Side-chain substitutions in a minibinder against a bacterial transcriptional repressor

The starting design was a 72-residue minibinder that laid two helices against a bacterial transcriptional repressor. All structures and binding effects described here were predicted by computation, and none was measured.

Target sequence: MQIANLKHSKQRDAILEFLMTRKDHPTADTVYQNVREQFPNISLGTVYRNLTLLAEIGQIQKIAIGNGADHFDACTDPHYHFICIDCGSVQDLPVEEIDFKDKIISSGFDGSITGHITYFYGHCGECERRRKSLKKSSLH

Starting binder sequence: SKQREEDIEKLITYIKDYVFMYREIQKLKRIIKESKSDEERSHAKRQLKMVQGVKKMTFNLILKWIEIIRNQ

Here is the predicted structure of the unmutated complex.
């Protein structure tokens, strides 16, 4: 049991518990600001290290792309993320995971596939609405 | 003393944090140098700045706790 080699930590438990209450994919700083209420002496460095370790062992996901800081998601069920290239927001996409294994194997790939990572980029609804509003306001 | 041992454990934790930040910085610098993705490099540059700030804050905590322990 590789997870059994991680020492129990009240601080790490609090970090994970906080993440489990959130759907907005917080950054390390957001986690830090909330967890320090329970652990006033915790450092941002300790929070960041624990978040990174939790992601490495698969208990949470790290969203390490986009124009902002890394975001963290306690939901490890397969799902896709959307990143707005305007505002940097990260949203869950309401679609089921797509299985490309048969297509990849039929292309001649002779290895084994254990997963995939896919991120979608574009303009979120809020940014699209803002652009539409600004376009109307800029009439000559 | 018990208090001294507890304070030493805090210092050890911050040293672990510092070493971790150093290693993360090296990883990010490698991504910036070697990645062929403009997006991946841009993200890594922002993360590098953040992690460098955290490392600096952690260093200050190390200095603080060395002084606390020295005065016991």
């Amino acid at each position: 049991m590789q997870i059994a080699n991680l020492k129990h930590s009240k601080q790490r438990d609090a970090i994970l518990e906080f993440l489990m209450t959130r759907k907005d994919h917080p950054t390390a700083d957001t986690v830090y600001q909330n967890v320090r209420e329970q652990f006033p002496n915790i450092s941002l460095g300790t929070v960041y290290r624990n978040l990174t370790l939790l992601a490495e062992i698969g208990q949470i996901q790290k969203i390490a792309i986009g124009n902002g800081a890394d975001h963290f998601d306690a939901c490890t069920d397969p799902h896709y993320h959307f990143i707005c290239i305007d505002c940097g927001s990260v949203q869950d996409l309401p679609v089921e995971e797509i299985d490309f294994k048969d297509k990849i194997i039929s292309s001649g790939f002779d290895g084994s596939i254990t997963g995939h990572i896919t991120y979608f980029y574009g303009h979120c609804g809020e940014c699209e609405r803002r652009r539409k509003s600004l376009k109307k306001s800029s009439l000559h | 003393s018990k208090q001294r041992e507890e304070d030493i454990e805090k210092l050890i934790t911050y040293i672990k944090d510092y070493v971790f930040m150093y290693r993360e910085i090296q990883k990010l610098k490698r991504i910036i140098k070697e990645s062929k993705s403009d997006e991946e490099r841009s993200h890594a540059k922002r993360q590098l700045k953040m992690v460098q700030g955290v490392k600096k804050m952690t260093f200050n905590l190390i200095l603080k706790w060395i002084e606390i322990i020295r005065n016991q």

On the binder's first helix, Tyr14 met target Asn41 and Ser43, while Asp17, Phe20 and Met21 lay along the mostly helical stretch from target Ser43 to Thr52. On its second helix, His43, Arg46 and Gln47 faced the target loop running from Ala64 to Asp70, and Glu39 reached target Tyr121. Farther along, binder Met50 and Val51 rested on target Tyr48, and binder Val54 on target Leu44.

Each variant was built on and compared with the working design, meaning the best design up to that point. Residues below belong to the binder unless assigned to the target.

1. The first variant had phenylalanine in place of Leu28, which had no lasting target contact, and tyrosine in place of Arg46, which lay against target Asn67 and Gly68 and hydrogen-bonded to the former's backbone. According to the model, the pair likely enhanced binding greatly, and this became the working design. Tyr46 covered target Asn67, Gly68 and Ala69, Phe28 grazed target Tyr48, and Glu24 gained a hydrogen bond to that tyrosine. The broader contact may have outweighed the loss of hydrogen bonds to the loop backbone, though neither substitution was tested alone.

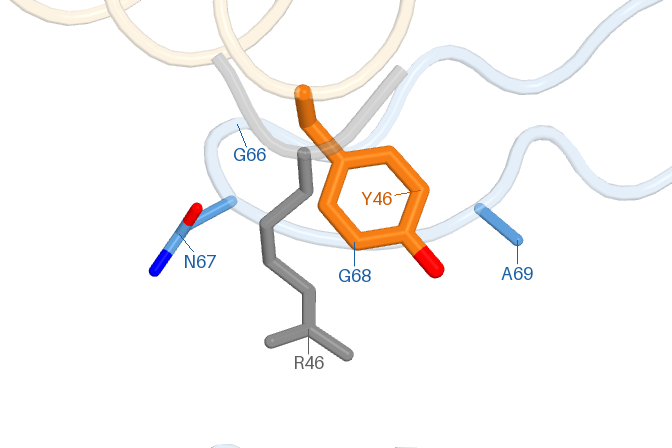
Tyrosine in place of Arg46 beside target Gly66 to Ala69, with the old side chain gray, the new one orange and target residues blue. In every panel, a dashed line is a polar contact in that particular model; the discussion ignores those that don't recur across predictions.

2. Lysine was put in place of Glu24, which hydrogen-bonded to target Tyr48, and methionine in place of Phe28, which grazed the same ring. The model estimated that binding fell sharply, and the variant was set aside. It could not be placed reliably on the target. Reversing the charge at position 24 may have disturbed the contacts around target Tyr48, but losing the phenylalanine could also have mattered.

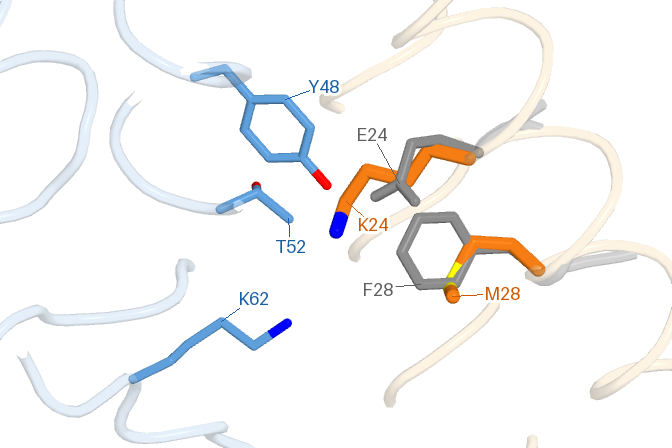
Lysine in place of Glu24 and methionine in place of Phe28, overlaid on the earlier pose near target Tyr48, Thr52 and Lys62.

3. This variant carried lysine in place of Glu6, which made no regular contact, and asparagine in place of Asp17, which hydrogen-bonded to target Ser43 and Thr46 and formed a salt bridge with target Arg49. The computed verdict was greatly reduced binding, so the working design stood. No dependable bound structure emerged. Asparagine has aspartate's shape without its charge, which made the loss of the salt bridge a plausible cause.

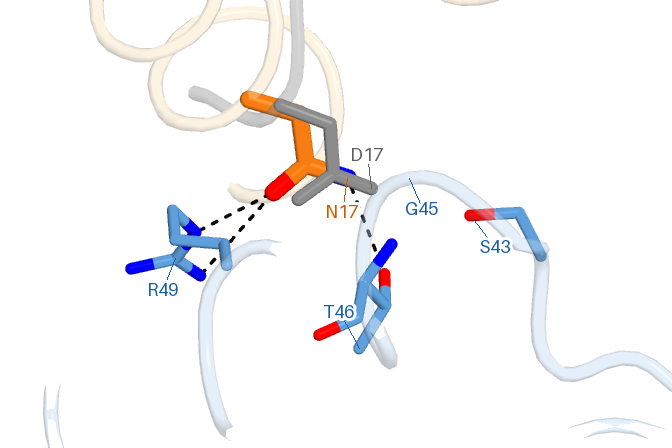
Asparagine in place of Asp17, with target Ser43, Gly45, Thr46 and Arg49.

4. Phenylalanine went in place of Glu39, now resting on target Gly66, and glutamate in place of Gln47, which hydrogen-bonded to target Asp70. By the model's account, the pair likely had little effect on binding, and it was not kept. Phe39 spread over target Ala64, Ile65 and Gly66, while Glu47 hydrogen-bonded to target Tyr48 but sat near the negative target Asp70. Better packing and charge repulsion may have cancelled.

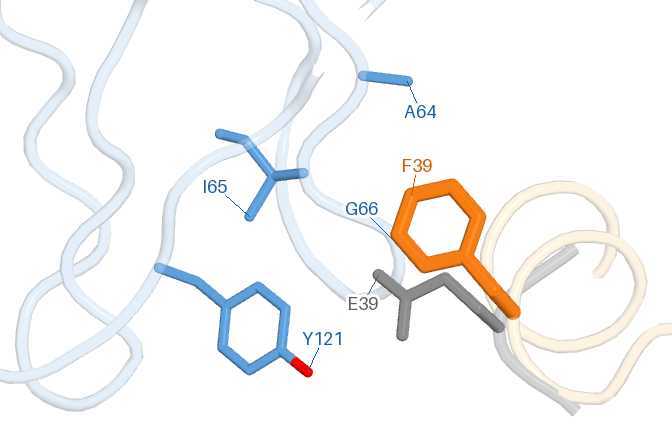
Phenylalanine in place of Glu39, with target Ala64, Ile65, Gly66 and Tyr121.

5. Serine in place of Tyr14 was paired with glutamine in place of Thr58. The tyrosine had leaned on target Ser43 and hydrogen-bonded to the backbone of target Asn41, and the threonine had just reached target Gly45. The model estimated a large loss of binding, and both changes were dropped. Without a trustworthy bound structure, the cause stayed open: serine may have removed useful contact, or the longer glutamine may have crowded the target helix.

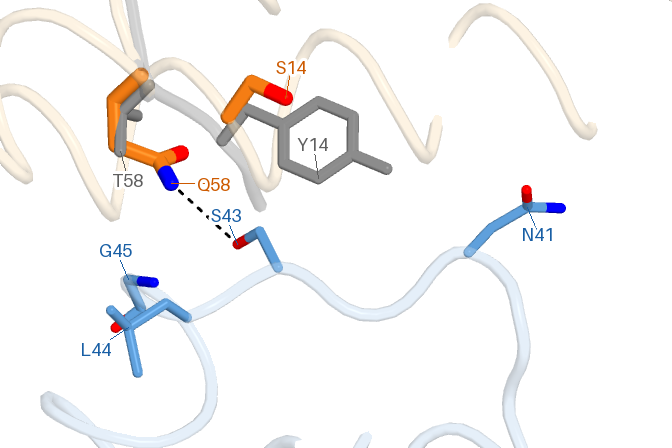
Serine in place of Tyr14 and glutamine in place of Thr58, with target Asn41, Ser43, Leu44 and Gly45.

6. Next came glutamine in place of Thr13, which brushed target Thr46 and Arg49, and leucine in place of Met21, which lay against target Gly45 and Tyr48. The predicted verdict was reduced binding, and the working design was retained. Gln13 hydrogen-bonded to target Gln11, while Leu21 kept only its contact with target Tyr48. Either change might have loosened the fit along the target helix, and the contacts did not show which.

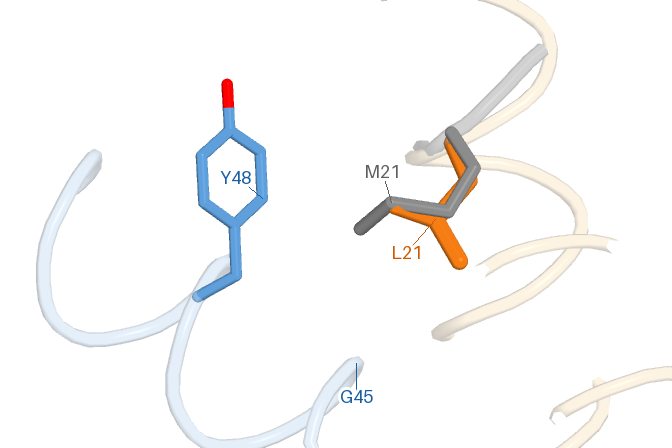
Leucine in place of Met21, with target Gly45 and Tyr48.

7. Aspartate was placed at the position of Glu6, away from any steady contact, and leucine went in place of Asp17, the polar partner of target Ser43, Thr46 and Arg49. From what the model said, this likely diminished binding severely, and the variant was discarded. Its position on the target was uncertain. Leucine's side chain can form neither hydrogen bonds nor a salt bridge, which probably mattered more than the conservative change at position 6.

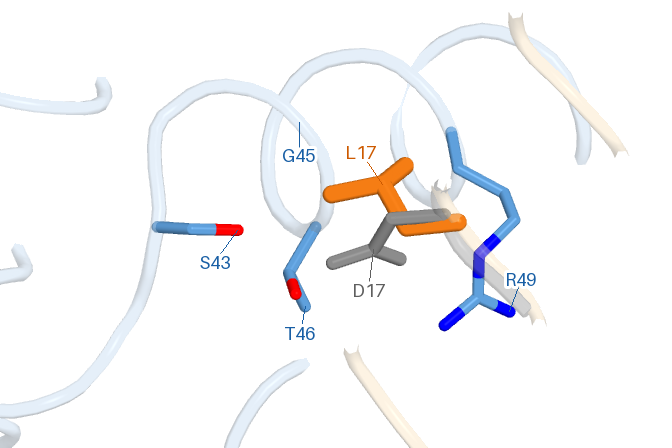
Leucine in place of Asp17, overlaid on the earlier pose near target Ser43, Gly45, Thr46 and Arg49.

8. This variant combined phenylalanine in place of Glu39, which touched target Gly66, with isoleucine in place of Val54, which touched target Leu44. The model estimated that the pair boosted binding, and it became the working design. Phe39 again covered target Ala64 to Gly66, and the larger Ile54 reached target Tyr48 as well as Leu44. Both added nonpolar contact, the probable source of the gain, although their shares could not be separated.

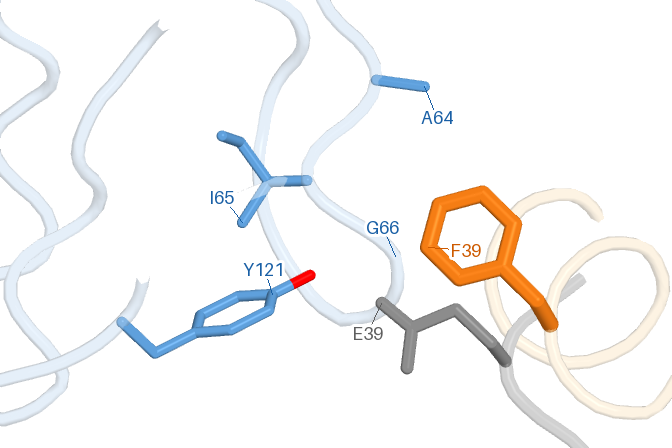
Phenylalanine in place of Glu39, beside target Ala64, Ile65, Gly66 and Tyr121.

9. Glutamine went in place of Lys10, which rested on target Asn41, and leucine in place of Tyr46, which covered target Asn67 to Ala69. The computed verdict was essentially unchanged binding, and neither was adopted. Gln10 still met target Asn41, now joined by Trp65, while Leu46 reached only target Asn67. Either the ring's wider coverage was dispensable or the new tryptophan contact made up for it.

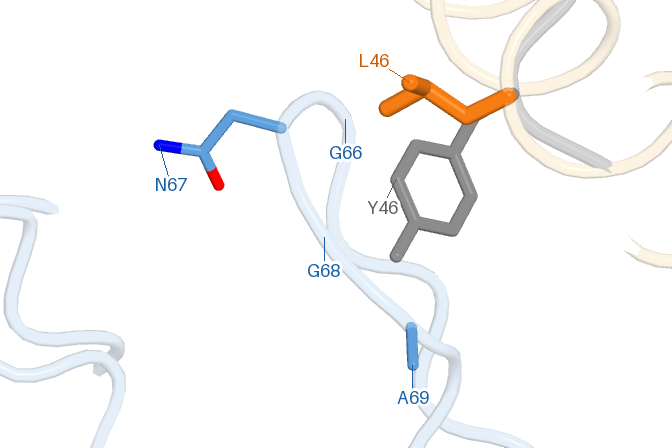
Leucine in place of Tyr46, with target Gly66, Asn67, Gly68 and Ala69.

10. Leucine in place of Phe20 accompanied arginine in place of His43. The phenylalanine had lain across target Tyr48, Arg49 and Thr52, and the histidine had sat against target Ala64 and Gly66, hydrogen-bonding to target Asp70. According to the model, binding likely weakened greatly, so the variant was dropped. No reliable complex was obtained. Leucine offers less flat surface, and arginine may have been too long to fit beside the loop.

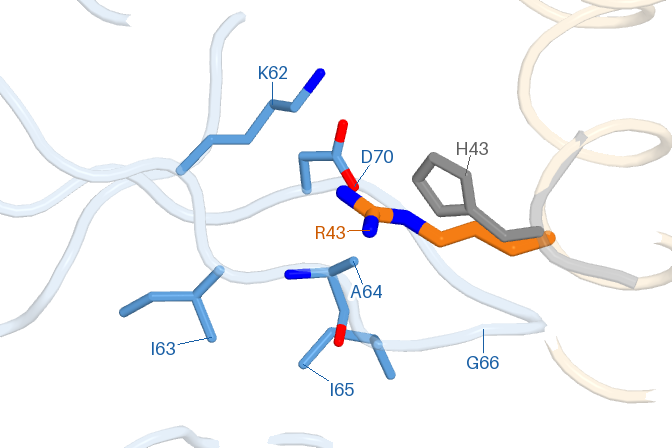
Arginine in place of His43, overlaid on the earlier pose near target Lys62 to Gly66 and Asp70.

11. Asparagine was tried in place of Asp17, the salt-bridge partner of target Arg49, with threonine in place of Ile54, which touched target Leu44 and Tyr48. The model estimated a steep drop in binding, and the working design stood. The bound arrangement was unresolved. As in variant 3, the missing charge was a likely cause, perhaps compounded by a smaller, polar residue at a nonpolar contact.

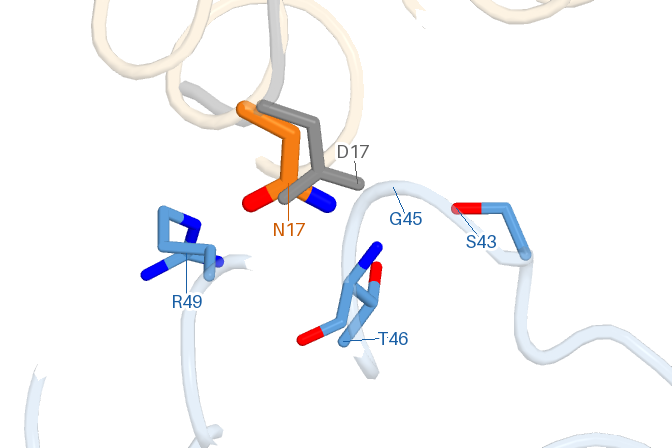
Asparagine in place of Asp17, overlaid on the earlier pose near target Ser43, Gly45, Thr46 and Arg49.

12. Threonine went in place of Lys10, which lay against target Asn41, and aspartate in place of Lys16, which skimmed target Ala4 and Arg49. The predicted verdict was improved binding, and this became the working design. Thr10 and Asp16 only brushed target Asn41 and Arg49, respectively, but Leu61 settled on target Ser43 and Trp65 on target Asn41. This added packing may have helped, as may exchanging a positive charge for a negative one near the target's arginine.

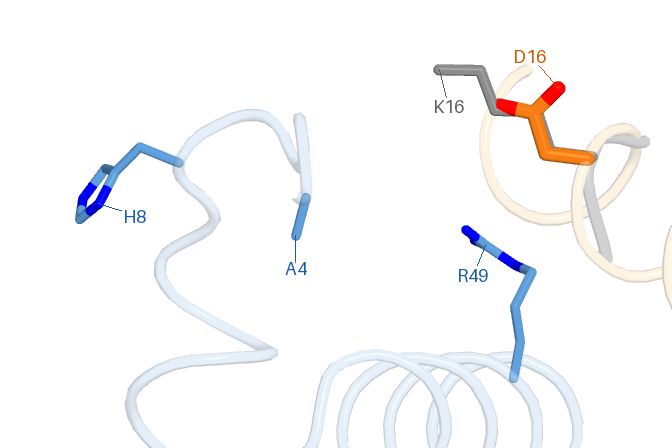
Aspartate in place of Lys16, with target Ala4, His8 and Arg49.

13. This variant had leucine in place of Asp17, which bonded to target Ser43, Thr46 and Arg49, and aspartate in place of Phe20, which spanned target Tyr48, Arg49, Thr52 and Leu53. By the model's account, the pair likely diminished binding greatly, and it was rejected. No convincing placement was found. A carboxylate one helical turn away apparently could not compensate for losing both the original polar network and the ring.

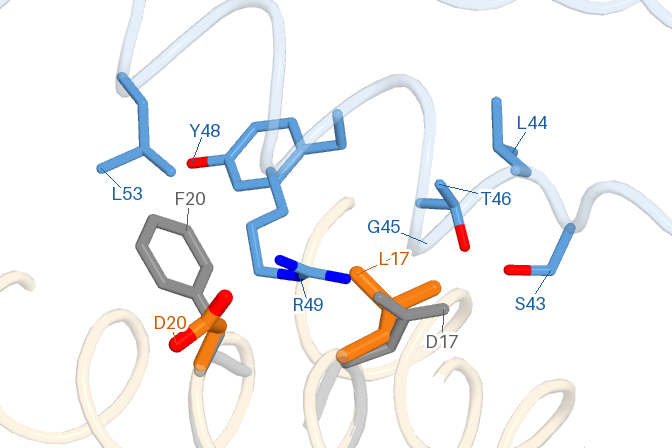
Leucine in place of Asp17 and aspartate in place of Phe20, overlaid on the earlier pose near target Ser43, Thr46, Tyr48, Arg49 and Leu53.

14. Glutamine was put in place of both Glu24, which hydrogen-bonded to target Tyr48, and Phe39, which covered target Ala64 to Gly66. The model estimated that binding hardly changed, and the working design was retained. Gln24 kept the hydrogen bond, suggesting that it needed no charge. Gln39 lost steady contact with the target, and the contacts did not explain why this cost so little.

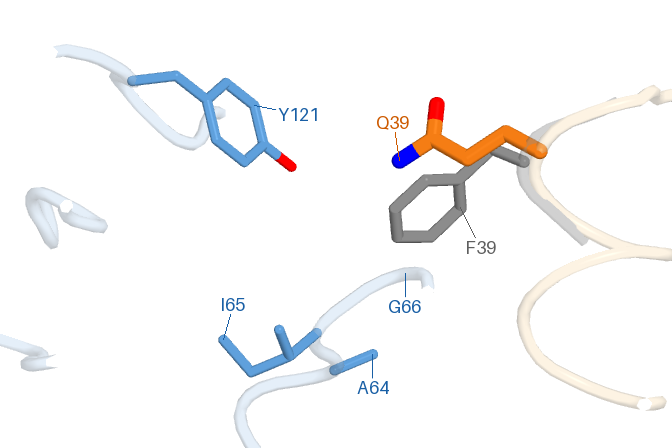
Glutamine in place of Phe39, with target Ala64, Ile65, Gly66 and Tyr121.

15. Proline went in place of Asp17, with its bonds to target Ser43, Thr46 and Arg49, and histidine in place of Gln47, by now only grazing target Tyr48 and Gly68 to Asp70. The computed verdict was much reduced binding, and neither was kept. Pro17 touched target Gly45 and Thr46 without any polar bonds, while His47 hydrogen-bonded to target Gly68 and Asp70. Those gains apparently could not offset the lost aspartate, and proline may also have strained the binder's helix.

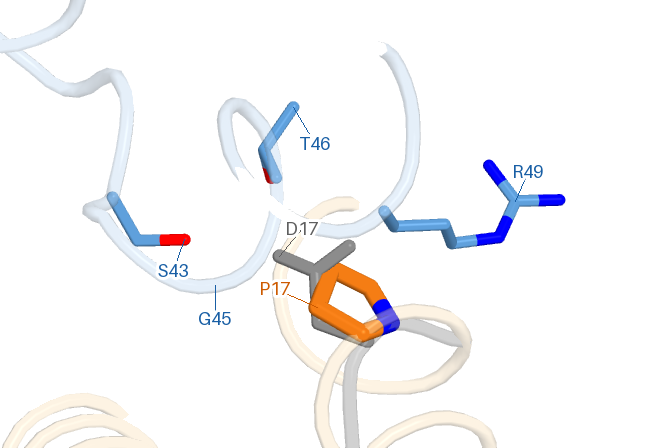
Proline in place of Asp17, with target Ser43, Gly45, Thr46 and Arg49.

16. Glutamine in place of Asp17, which linked target Ser43, Thr46 and Arg49, was combined with phenylalanine in place of Met21, which lay on target Gly45 and Tyr48. From what the model said, binding likely fell a long way, and the variant was set aside. Gln17 kept a hydrogen bond to target Thr46 but no salt bridge, and Phe21 touched only target Gly45. Tyr14 and Glu24 also lost their hydrogen bonds, suggesting that the bulkier pair had displaced the first helix.

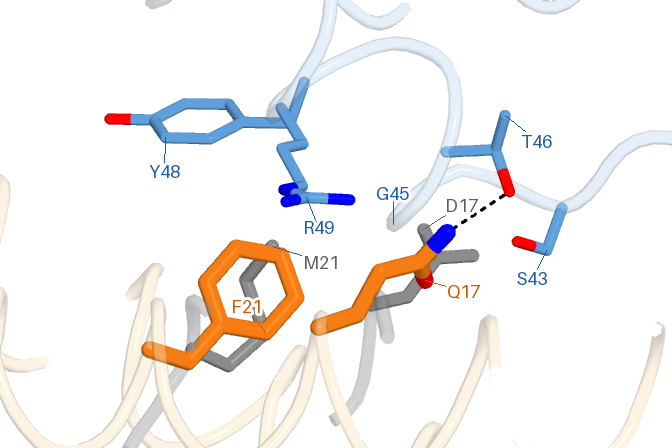
Glutamine in place of Asp17 and phenylalanine in place of Met21, with target Ser43, Gly45, Thr46, Tyr48 and Arg49.

17. Arginine went in place of both Tyr14, which contacted target Asn41 and Ser43, and Gln47, which lightly touched target Tyr48 and the loop. The model estimated greatly diminished binding, so the working design stood. Arg14 preserved the tyrosine's contacts, while Arg47 formed a salt bridge with target Asp70 but approached the positive target Lys62. Phe39 slipped off target Ala64 and Ile65, and Glu24 neared target Glu56. Repulsion and disturbed packing may have outweighed the new bonds.

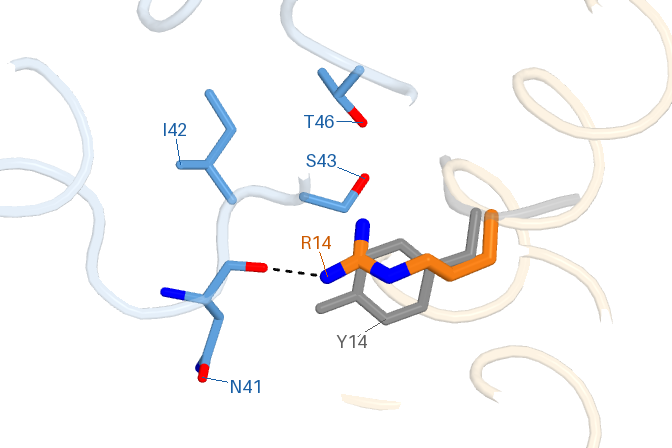
Arginine in place of Tyr14, with target Asn41, Ile42, Ser43 and Thr46.

18. This variant carried asparagine in place of Tyr14, which hydrogen-bonded to the backbone of target Asn41, and leucine in place of Met21, which touched target Gly45 and Tyr48. The predicted verdict was roughly unchanged binding, and it was not adopted. Asn14 merely brushed target Ser43, and Leu21 met only target Tyr48. Neither original residue therefore seemed essential, which shifted suspicion toward the accompanying substitutions in variants 5, 6 and 17.

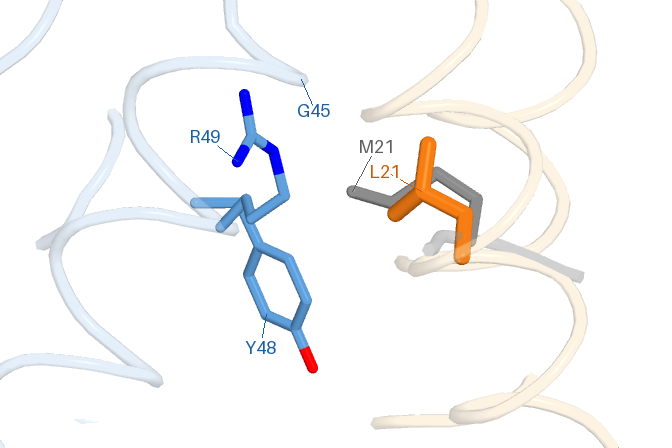
Leucine in place of Met21, with target Gly45, Tyr48 and Arg49.

19. Glycine went in place of Asp16, which grazed target Arg49, and isoleucine in place of Phe20, which covered target Tyr48, Arg49, Thr52 and Leu53. According to the model, the pair likely diminished binding, and it was dropped. Gly16 stayed near target Arg49, the only residue Ile20 still rested on, and Met21 lost touch with target Gly45. The smaller contact surface was a plausible cause, as was glycine's tendency to destabilize helices.

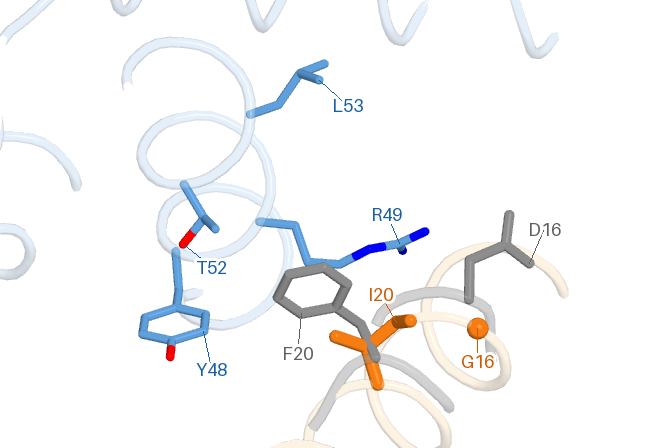
Isoleucine in place of Phe20 and glycine in place of Asp16, with target Tyr48, Arg49, Thr52 and Leu53.

The best design overall was variant 12, which had a confidently modelled interface and was predicted to bind far better than the start. It carried Phe28 and Tyr46 from variant 1, Phe39 and Ile54 from variant 8, and its own Thr10 and Asp16.

Final binder sequence: SKQREEDIETLITYIDDYVFMYREIQKFKRIIKESKSDFERSHAKYQLKMVQGIKKMTFNLILKWIEIIRNQ

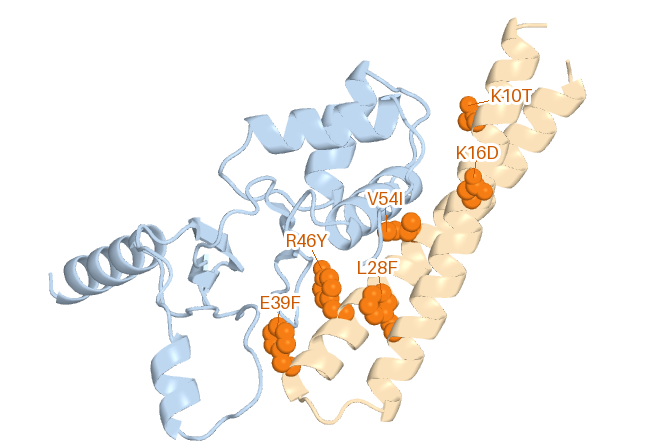
The final complex, with the target pale blue, the binder pale orange and side chains that differ from the start as orange spheres.

Above all, the predictions favored aspartate at binder position 17, where a short, negative side chain could engage target Ser43, Thr46 and Arg49 together. Every variant with asparagine, glutamine, leucine or proline there was predicted to bind far worse, whatever its second substitution. Beside it they favored phenylalanine at position 20, lying across the target helix. Target Tyr48 was best surrounded by nonpolar side chains at binder positions 21, 50, 51 and 54, with glutamate or glutamine at 24 as a hydrogen-bond partner.

At the target loop, the favored design held His43 against target Asp70, flanked by aromatic residues at 39 and 46, though each of those two was replaced in one variant at little predicted cost. Removing the lysines at 10 and 16 together was also favored. Besides any loss of Asp17, the predictions argued against smaller side chains at 20 and, less certainly because substitutions came in pairs, against positive charges at 24, 43 and 47 and glutamine at 13 or 58.